An arginine projects from a target helix beside a strip of leucines and isoleucines, offering a binder both a positive tip and a long, oily stem. It is one of several arginines bordering this site on a PIN domain nuclease from the TACK group of archaea. All structures and binding outcomes here are computed, and none has been checked by experiment.

The target sequence is: MLKVYLDSSAIVKRYVFEPGSSAVDQVFDRCWIGELSIVTSIWNIGEVLGVFDVRRRRGWLSDDEFRRVLRNFIGEFIRLLRLRVLEIFPIITSILVESWPLILKEHIYEADALQIQTCVYSGSNVLLSADKELINIALRAGIKAVNIEDEDRVKKLLRGDDLSDFQ

The starting binder, an 83-residue helical miniprotein, is: SAIKKLIRLLKRLAKKLADSDDDDESKREDREIFVAAIFALAIIQVMIDDGDEDADELVEELVDLVEEVLDEMDRRKKKKKKK

Computed backbone of the complex, before any changes:
Amino acid sequence: MLKVYLDSSAIVKRYVFEPGSSAVDQVFDRCWIGELSIVTSIWNIGEVLGVFDVRRRRGWLSDDEFRRVLRNFIGEFIRLLRLRVLEIFPIITSILVESWPLILKEHIYEADALQIQTCVYSGSNVLLSADKELINIALRAGIKAVNIEDEDRVKKLLRGDDLSDFQ
Amino acid sequence: SAIKKLIRLLKRLAKKLADSDDDDESKREDREIFVAAIFALAIIQVMIDDGDEDADELVEELVDLVEEVLDEMDRRKKKKKKK
């Protein structure tokens, strides 16, 4: 079964309408019917909460919209965990330590290295993100990656079993 | 209350995780759900403090999740005893 790593930029698009939302909705639709599983890190959960909080403080989400977004985020994640089609990986010592060579090799910050190492540790087949720098790091590390805002490539990923086009 | 029930279930899960002799993959999966349940409870408490009237439904869903994990752990323990 296809395992898809979503970072915070991809997850946010599920709950707040913006470029890439249609593509991420298709990923979640496939997840709900058991055709793929979603992987993320507990680190990404904190980043998603931070995005929602900043958008509320800037007036981009009303208080009612903020509460609705939080409820939808937590409620959906609980249900997908219950169905065993979502995995939220903890930050454990082995993931952290094994991410440190990436920092020195790719000249990146720990948060990016942690996400890349979580992709490796989880056995994720592809990383989806709107963060072009994270995508480039993943590709240099040998991890298949697709920009979630590129809807045509996401659709191709979801239809096809051959991942060689996303190297 | 549903929150009191959830806390009791989480304490049971924590104890079972500490005592478990399951293989490393099963332990990892159960720990992931436990950590996710703890963070979800913390966020739900913030929602309750803010007056979100729909937070109770999320508590019940979280109760269901933790009960399913506990039942799965008990089923694995029974299978080991039979073998």
């Amino acid at each position: 079964m296809l395992k898809v790593y979503l970072d915070s930029s991809a997850i946010v698009k599920r709950y707040v309408f913006e470029p890439g939302s249609s593509a991420v909705d298709q990923v979640f639709d496939r997840c709900w019917i058991g055709e793929l599983s979603i992987v993320t890190s507990i680190w990404n959960i904190g980043e998603v909460l931070g995005v929602f909080d900043v958008r509320r403080r800037r007036g981009w989400l009303s208080d009612d919209e903020f509460r609705r977004v939080l409820r939808n985020f937590i409620g959906e994640f609980i249900r997908l965990l219950r169905l065993r089609v979502l995995e939220i990986f903890p930050i454990i010592t082995s993931i952290l330590v094994e991410s440190w060579p990436l920092i020195l090799k790719e000249h990146i910050y720990e948060a990016d290295a942690l996400q890349i190492q979580t992709c490796v540790y989880s056995g994720s087949n592809v990383l989806l993100s709107a963060d072009k720098e994270l995508i480039n790091i993943a590709l240099r590390a040998g991890i298949k990656a697709v920009n979630i805002e590129d809807e045509d490539r996401v659709k191709k990923l979801l239809r096809g079993d051959d991942l060689s086009d996303f190297q | 209350s549903a929150i009191k029930k959830l806390i009791r279930l989480l304490k049971r899960l924590a104890k079972k995780l500490a005592d478990s002799d399951d293989d490393d993959e099963s332990k990892r999966e159960d720990r992931e759900i436990f950590v996710a349940a703890i963070f979800a409870l913390a966020i739900i408490q913030v929602m309750i403090d803010d007056g979100d009237e729909d937070a109770d439904e999320l508590v019940e869903e979280l109760v269901d999740l933790v009960e399913e994990v506990l039942d799965e752990m008990d089923r694995r323990k029974k299978k080991k005893k039979k073998k």

The binder's second and third helices face the site. Each mutant is made from the reference, the best design up to that point, and compared with it. The starting binder is the first reference.

What does E68→S do in the binder's third helix?

Prediction: The mutation is computed to be strongly favorable, and this mutant becomes the reference. E68 forms a salt bridge with target R82, which the short serine only grazes. Elsewhere, binder D30 gains a salt bridge with target R84, binder I33 settles against that same arginine, and binder D50 gains a backbone hydrogen bond to target R67, while binder E32 leaves target I88. The benefit may come from the binder sitting differently, more than from any contact of the serine.

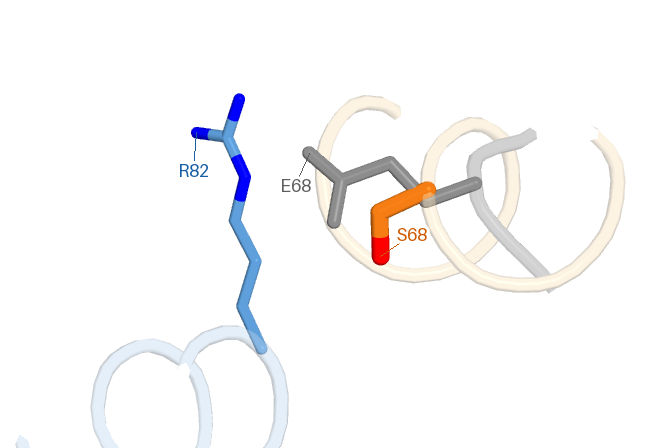
E68→S beside target R82, with the old side chain gray, the new one orange and target residues blue. These views use one predicted model apiece and draw its polar contacts as dashes; the text counts only contacts that most of the models share.

How does I33→L fare in the second helix?

Prediction: It is computed to be strongly unfavorable, so I33 stays. The isoleucine rests against target R84; leucine keeps that contact and also reaches target L81, but binder D30 loses its salt bridge with R84. Moving the side chain's branch point may disturb how the arginine is held.

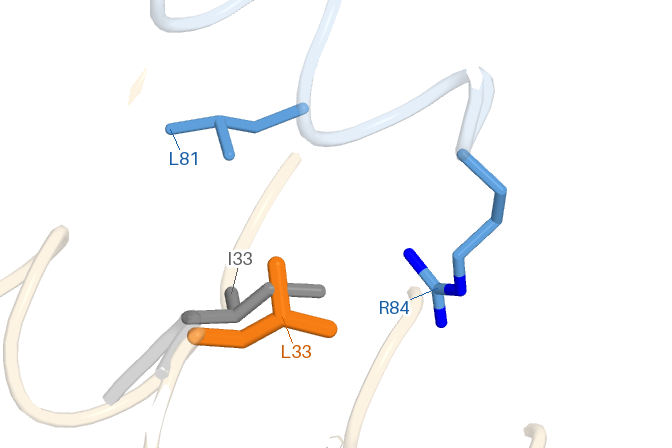
I33→L with target L81 and R84.

What follows from L58→Q in the third helix?

Prediction: The computed effect is heavily unfavorable, and leucine is retained. L58 lies against target R71 and I74, whereas the glutamine mutant cannot be placed reliably on the target, leaving its contacts unknown. A polar amide is probably a poor partner for an isoleucine and an arginine's hydrocarbon stem.

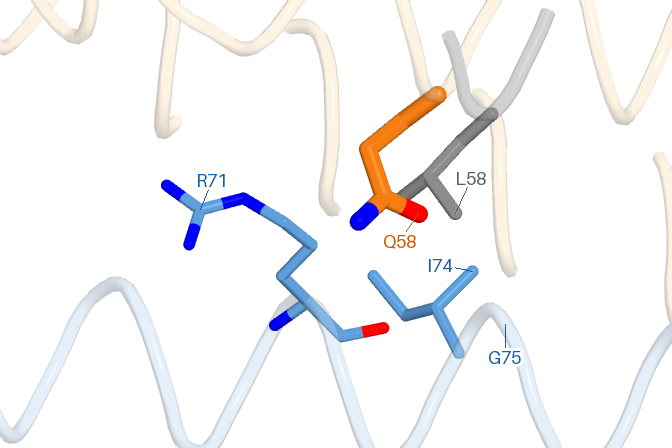
L58→Q with target R71, I74 and G75.

What happens with D50→A, late in the second helix?

Prediction: This mutant is computed to be far less favorable than the reference, which keeps D50. The aspartate forms salt bridges with target R56 and R67, plus the backbone hydrogen bond to R67. Alanine makes no lasting contact, and binder D52 no longer leans on target R71. The carboxylate appears to secure this end of the interface.

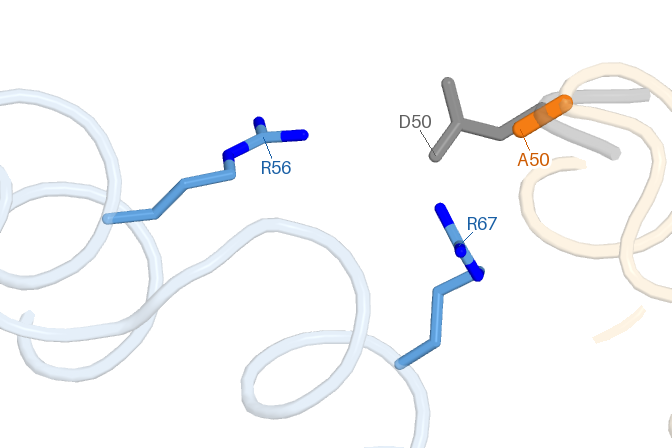
D50→A with target R56 and R67.

How does the second helix respond to E32→R?

Prediction: The change is computed to be favorable, and the new reference carries both S68 and R32. E32 touches target F89 and P90 but puts a negative charge near target E87. Arginine preserves the contacts with both rings and forms a salt bridge with E87, which binder R28 gives up. Turning a repulsion into an attraction is the likely benefit.

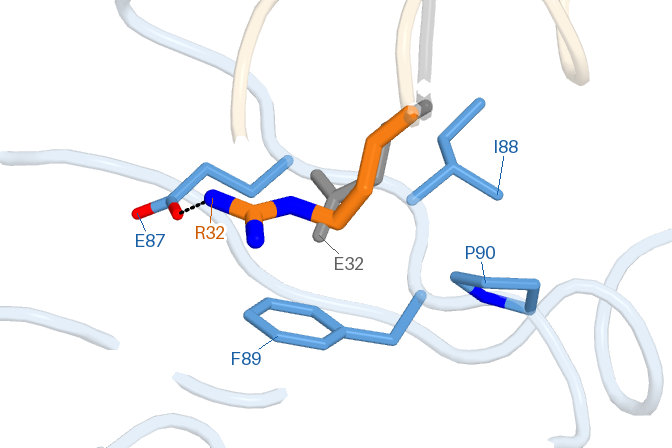
E32→R with target E87, I88, F89 and P90.

What is the effect of A40→G, midway along the second helix?

Prediction: A large unfavorable shift is computed, and alanine remains. A40 only brushes target I78, and glycine has no consistent contact, although binder E61 now meets I78. These small changes hardly explain the result. Glycine's flexibility may weaken the helix, or the missing methyl group may leave a gap.

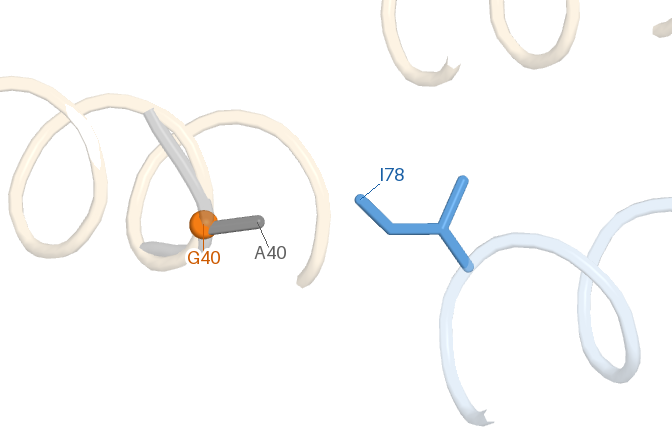
A40→G beside target I78.

How does E61→Q compare in the third helix?

Prediction: It is computed to be about neutral, leaving the reference unchanged. E61 lies along target R79 and forms a salt bridge with it. Glutamine substitutes a hydrogen bond, while binder D64 loses its salt bridge with target R82. A neutral polar partner seems sufficient for R79.

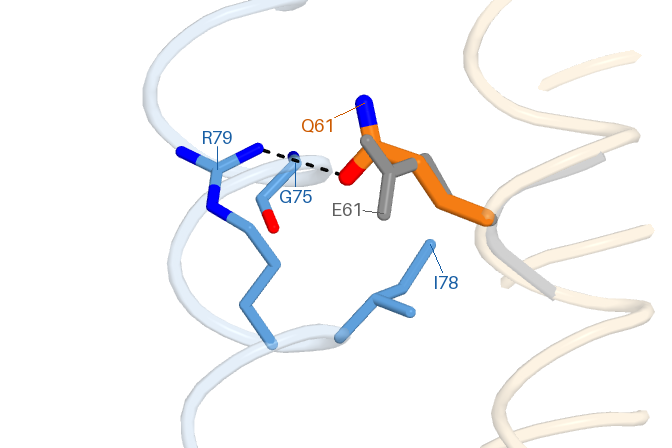
E61→Q with target G75, I78 and R79.

What comes of E72→D, farther along that helix?

Prediction: The computed outcome is essentially unchanged, and E72 stays. In the reference, the glutamate scarcely reaches target R84, while the aspartate forms a salt bridge with it. Binder E29 and D30 already pair with R84, so another acid may have little to add.

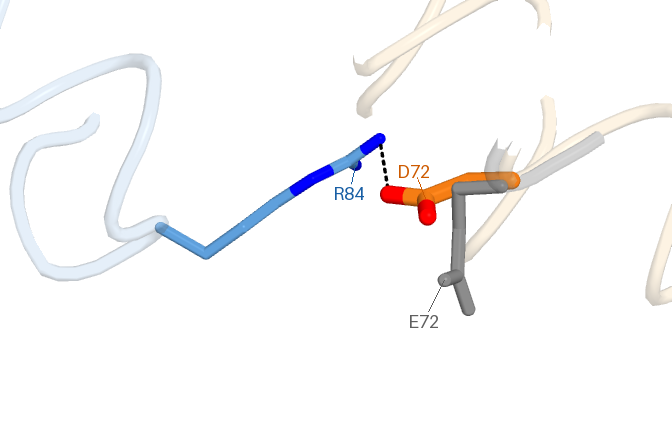
E72→D beside target R84.

What does D54→E do near the start of the third helix?

Prediction: No real difference is computed, so the mutation is not kept. Both acids rest against target R71 and form a salt bridge with it. The flexible arginine can presumably accommodate the extra methylene group.

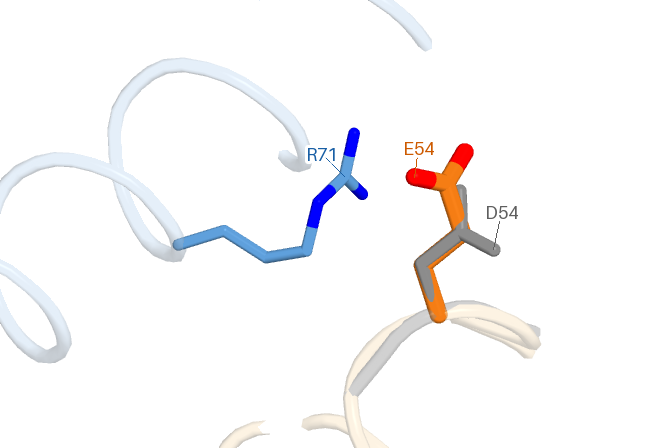
D54→E beside target R71.

Where does E29→A, in the second helix, leave the design?

Prediction: The mutant is computed to be level with the reference, which keeps E29. The glutamate's salt bridge with target R84 gives way to a marginal contact from alanine. Binder D30 still pairs with R84, which may make the lost bridge dispensable.

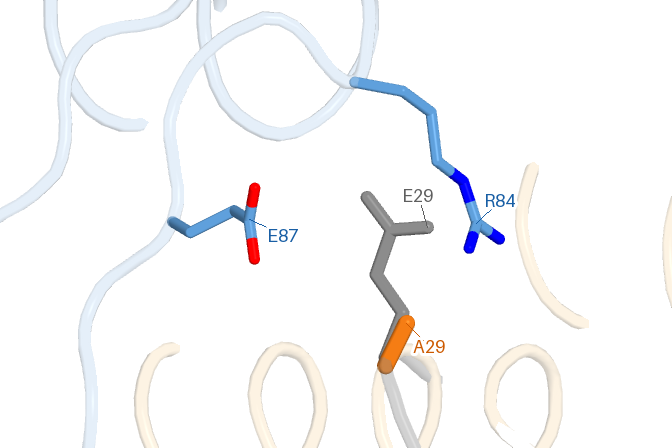
E29→A with target R84 and E87.

How does V69→Y fare in the third helix?

Prediction: It is computed to be highly unfavorable, and valine stays. V69 skims target R84, whereas tyrosine presses against it. Binder I33 shifts from R84 to target L81, and binder D30 loses its salt bridge with R84. The ring seems to displace the arginine's existing partners. I33→L loses the same bridge, which suggests, without proving, that this pairing matters.

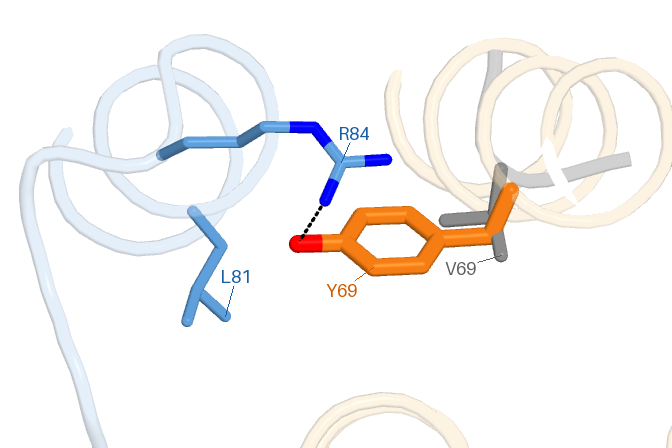
V69→Y with target L81 and R84.

What follows from F39→Y in the second helix?

Prediction: The computed effect is neutral, and F39 is retained. Either ring sits against target I42. The added hydroxyl appears to be tolerated without finding a partner on the target.

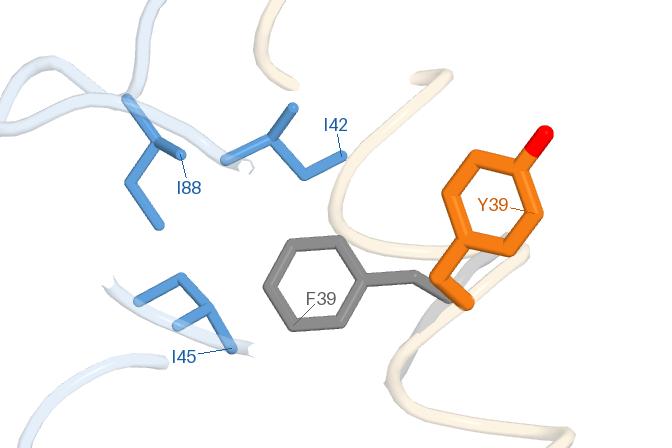
F39→Y with target I42, I45 and I88.

What happens with E61→D in the third helix?

Prediction: This mutant is computed to be on a par with the reference and is not adopted. Aspartate keeps the salt bridge with target R79 but lacks glutamate's snug contact alongside it. Taken with E61→Q, this suggests that neither full length nor charge is individually required here.

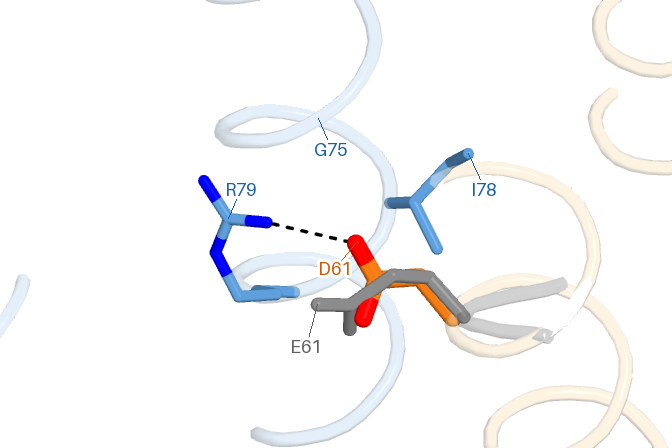
E61→D with target G75, I78 and R79.

How does D54→N compare in the third helix?

Prediction: It is computed to be neither favorable nor unfavorable, so D54 remains. Asparagine still lies against target R71 but gives up the salt bridge. Since glutamate also serves, contact may count for more than charge at this position, perhaps because binder D52 also supplies an acid to R71.

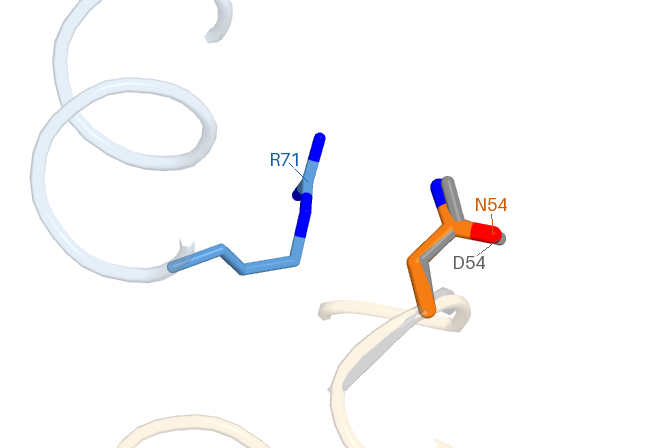
D54→N beside target R71.

What is the effect of V35→I in the second helix?

Prediction: Little change is computed, and the reference keeps valine. V35 makes only glancing contact with target I42, while isoleucine reaches target P90. The extra carbon finds a nonpolar neighbor, but apparently buries too little surface to matter.

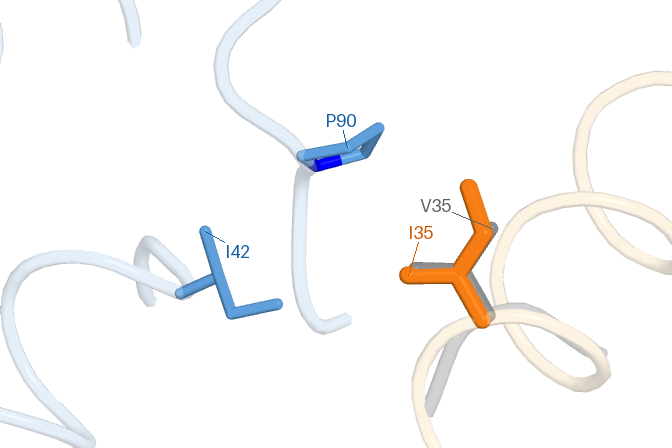
V35→I with target I42 and P90.

What does D52→A do in the loop between the second and third helices?

Prediction: The mutation is computed to be unfavorable, and D52 is retained. The aspartate nestles against target R67 and R71 and forms a salt bridge with R71, while alanine holds no stable contact. Unlike D54→N, this mutation removes close contact as well as charge, which may explain the cost.

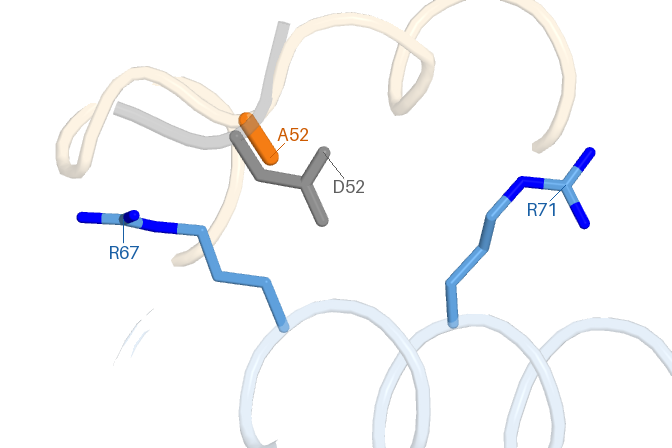
D52→A with target R67 and R71.

What comes of A55→Y, early in the third helix?

Prediction: A strongly unfavorable result is computed, so alanine stays. A55 lightly touches target R71, and tyrosine finds no steady partner on the target. Binder D54 loses its salt bridge with R71, and binder I44 and L58 both lose contact with target I74. Because the loss of that bridge is tolerated in D54→N, the likelier cause is a bulky ring disrupting the nonpolar fit around I74.

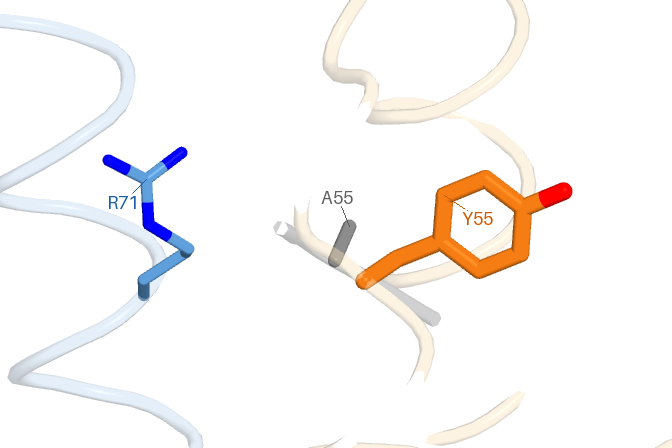
A55→Y beside target R71.

The best design overall is E68→S + E32→R. It is computed to be far more favorable than the starting binder, and its interface is predicted with confidence.

Its sequence is: SAIKKLIRLLKRLAKKLADSDDDDESKREDRRIFVAAIFALAIIQVMIDDGDEDADELVEELVDLVESVLDEMDRRKKKKKKK

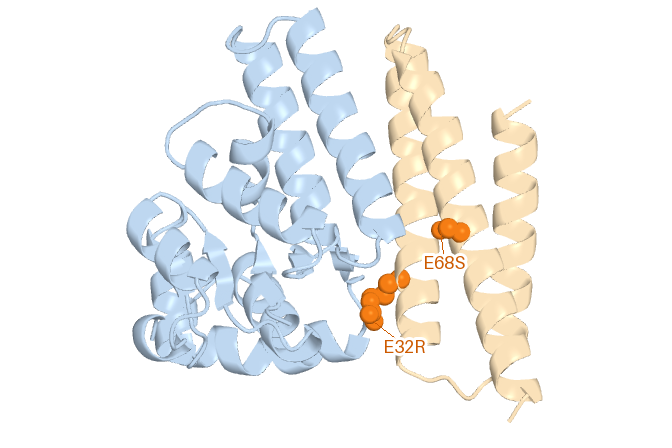
The final complex, with the target pale blue, the binder pale orange and the side chains that differ from the start as orange spheres.

For this target, the predictions favor a nonpolar center bordered by well-placed charges. Binder F39, I43, I44, M47, L58, L62 and L65 cover target I42, L49, L70, I74, I78 and L81, along with the stem of R71. Among these, position 58 favors leucine over glutamine and position 39 accepts either phenylalanine or tyrosine; the others are supported only by their modelled contacts.

At one end, the predictions favor acids at binder positions 50 and 52, facing target R56, R67 and R71. At the other, they favor arginine at binder position 32 opposite target E87, serine over glutamate at 68, and binder I33 and D30 together against target R84. Binder positions 29, 35, 54, 61 and 72 tolerate the substitutions tried, so a salt bridge gained or lost need not change predicted binding. They argue against a negative charge beside target E87, glycine at binder position 40, leucine at 33, and a bulky tyrosine in place of binder A55 or V69.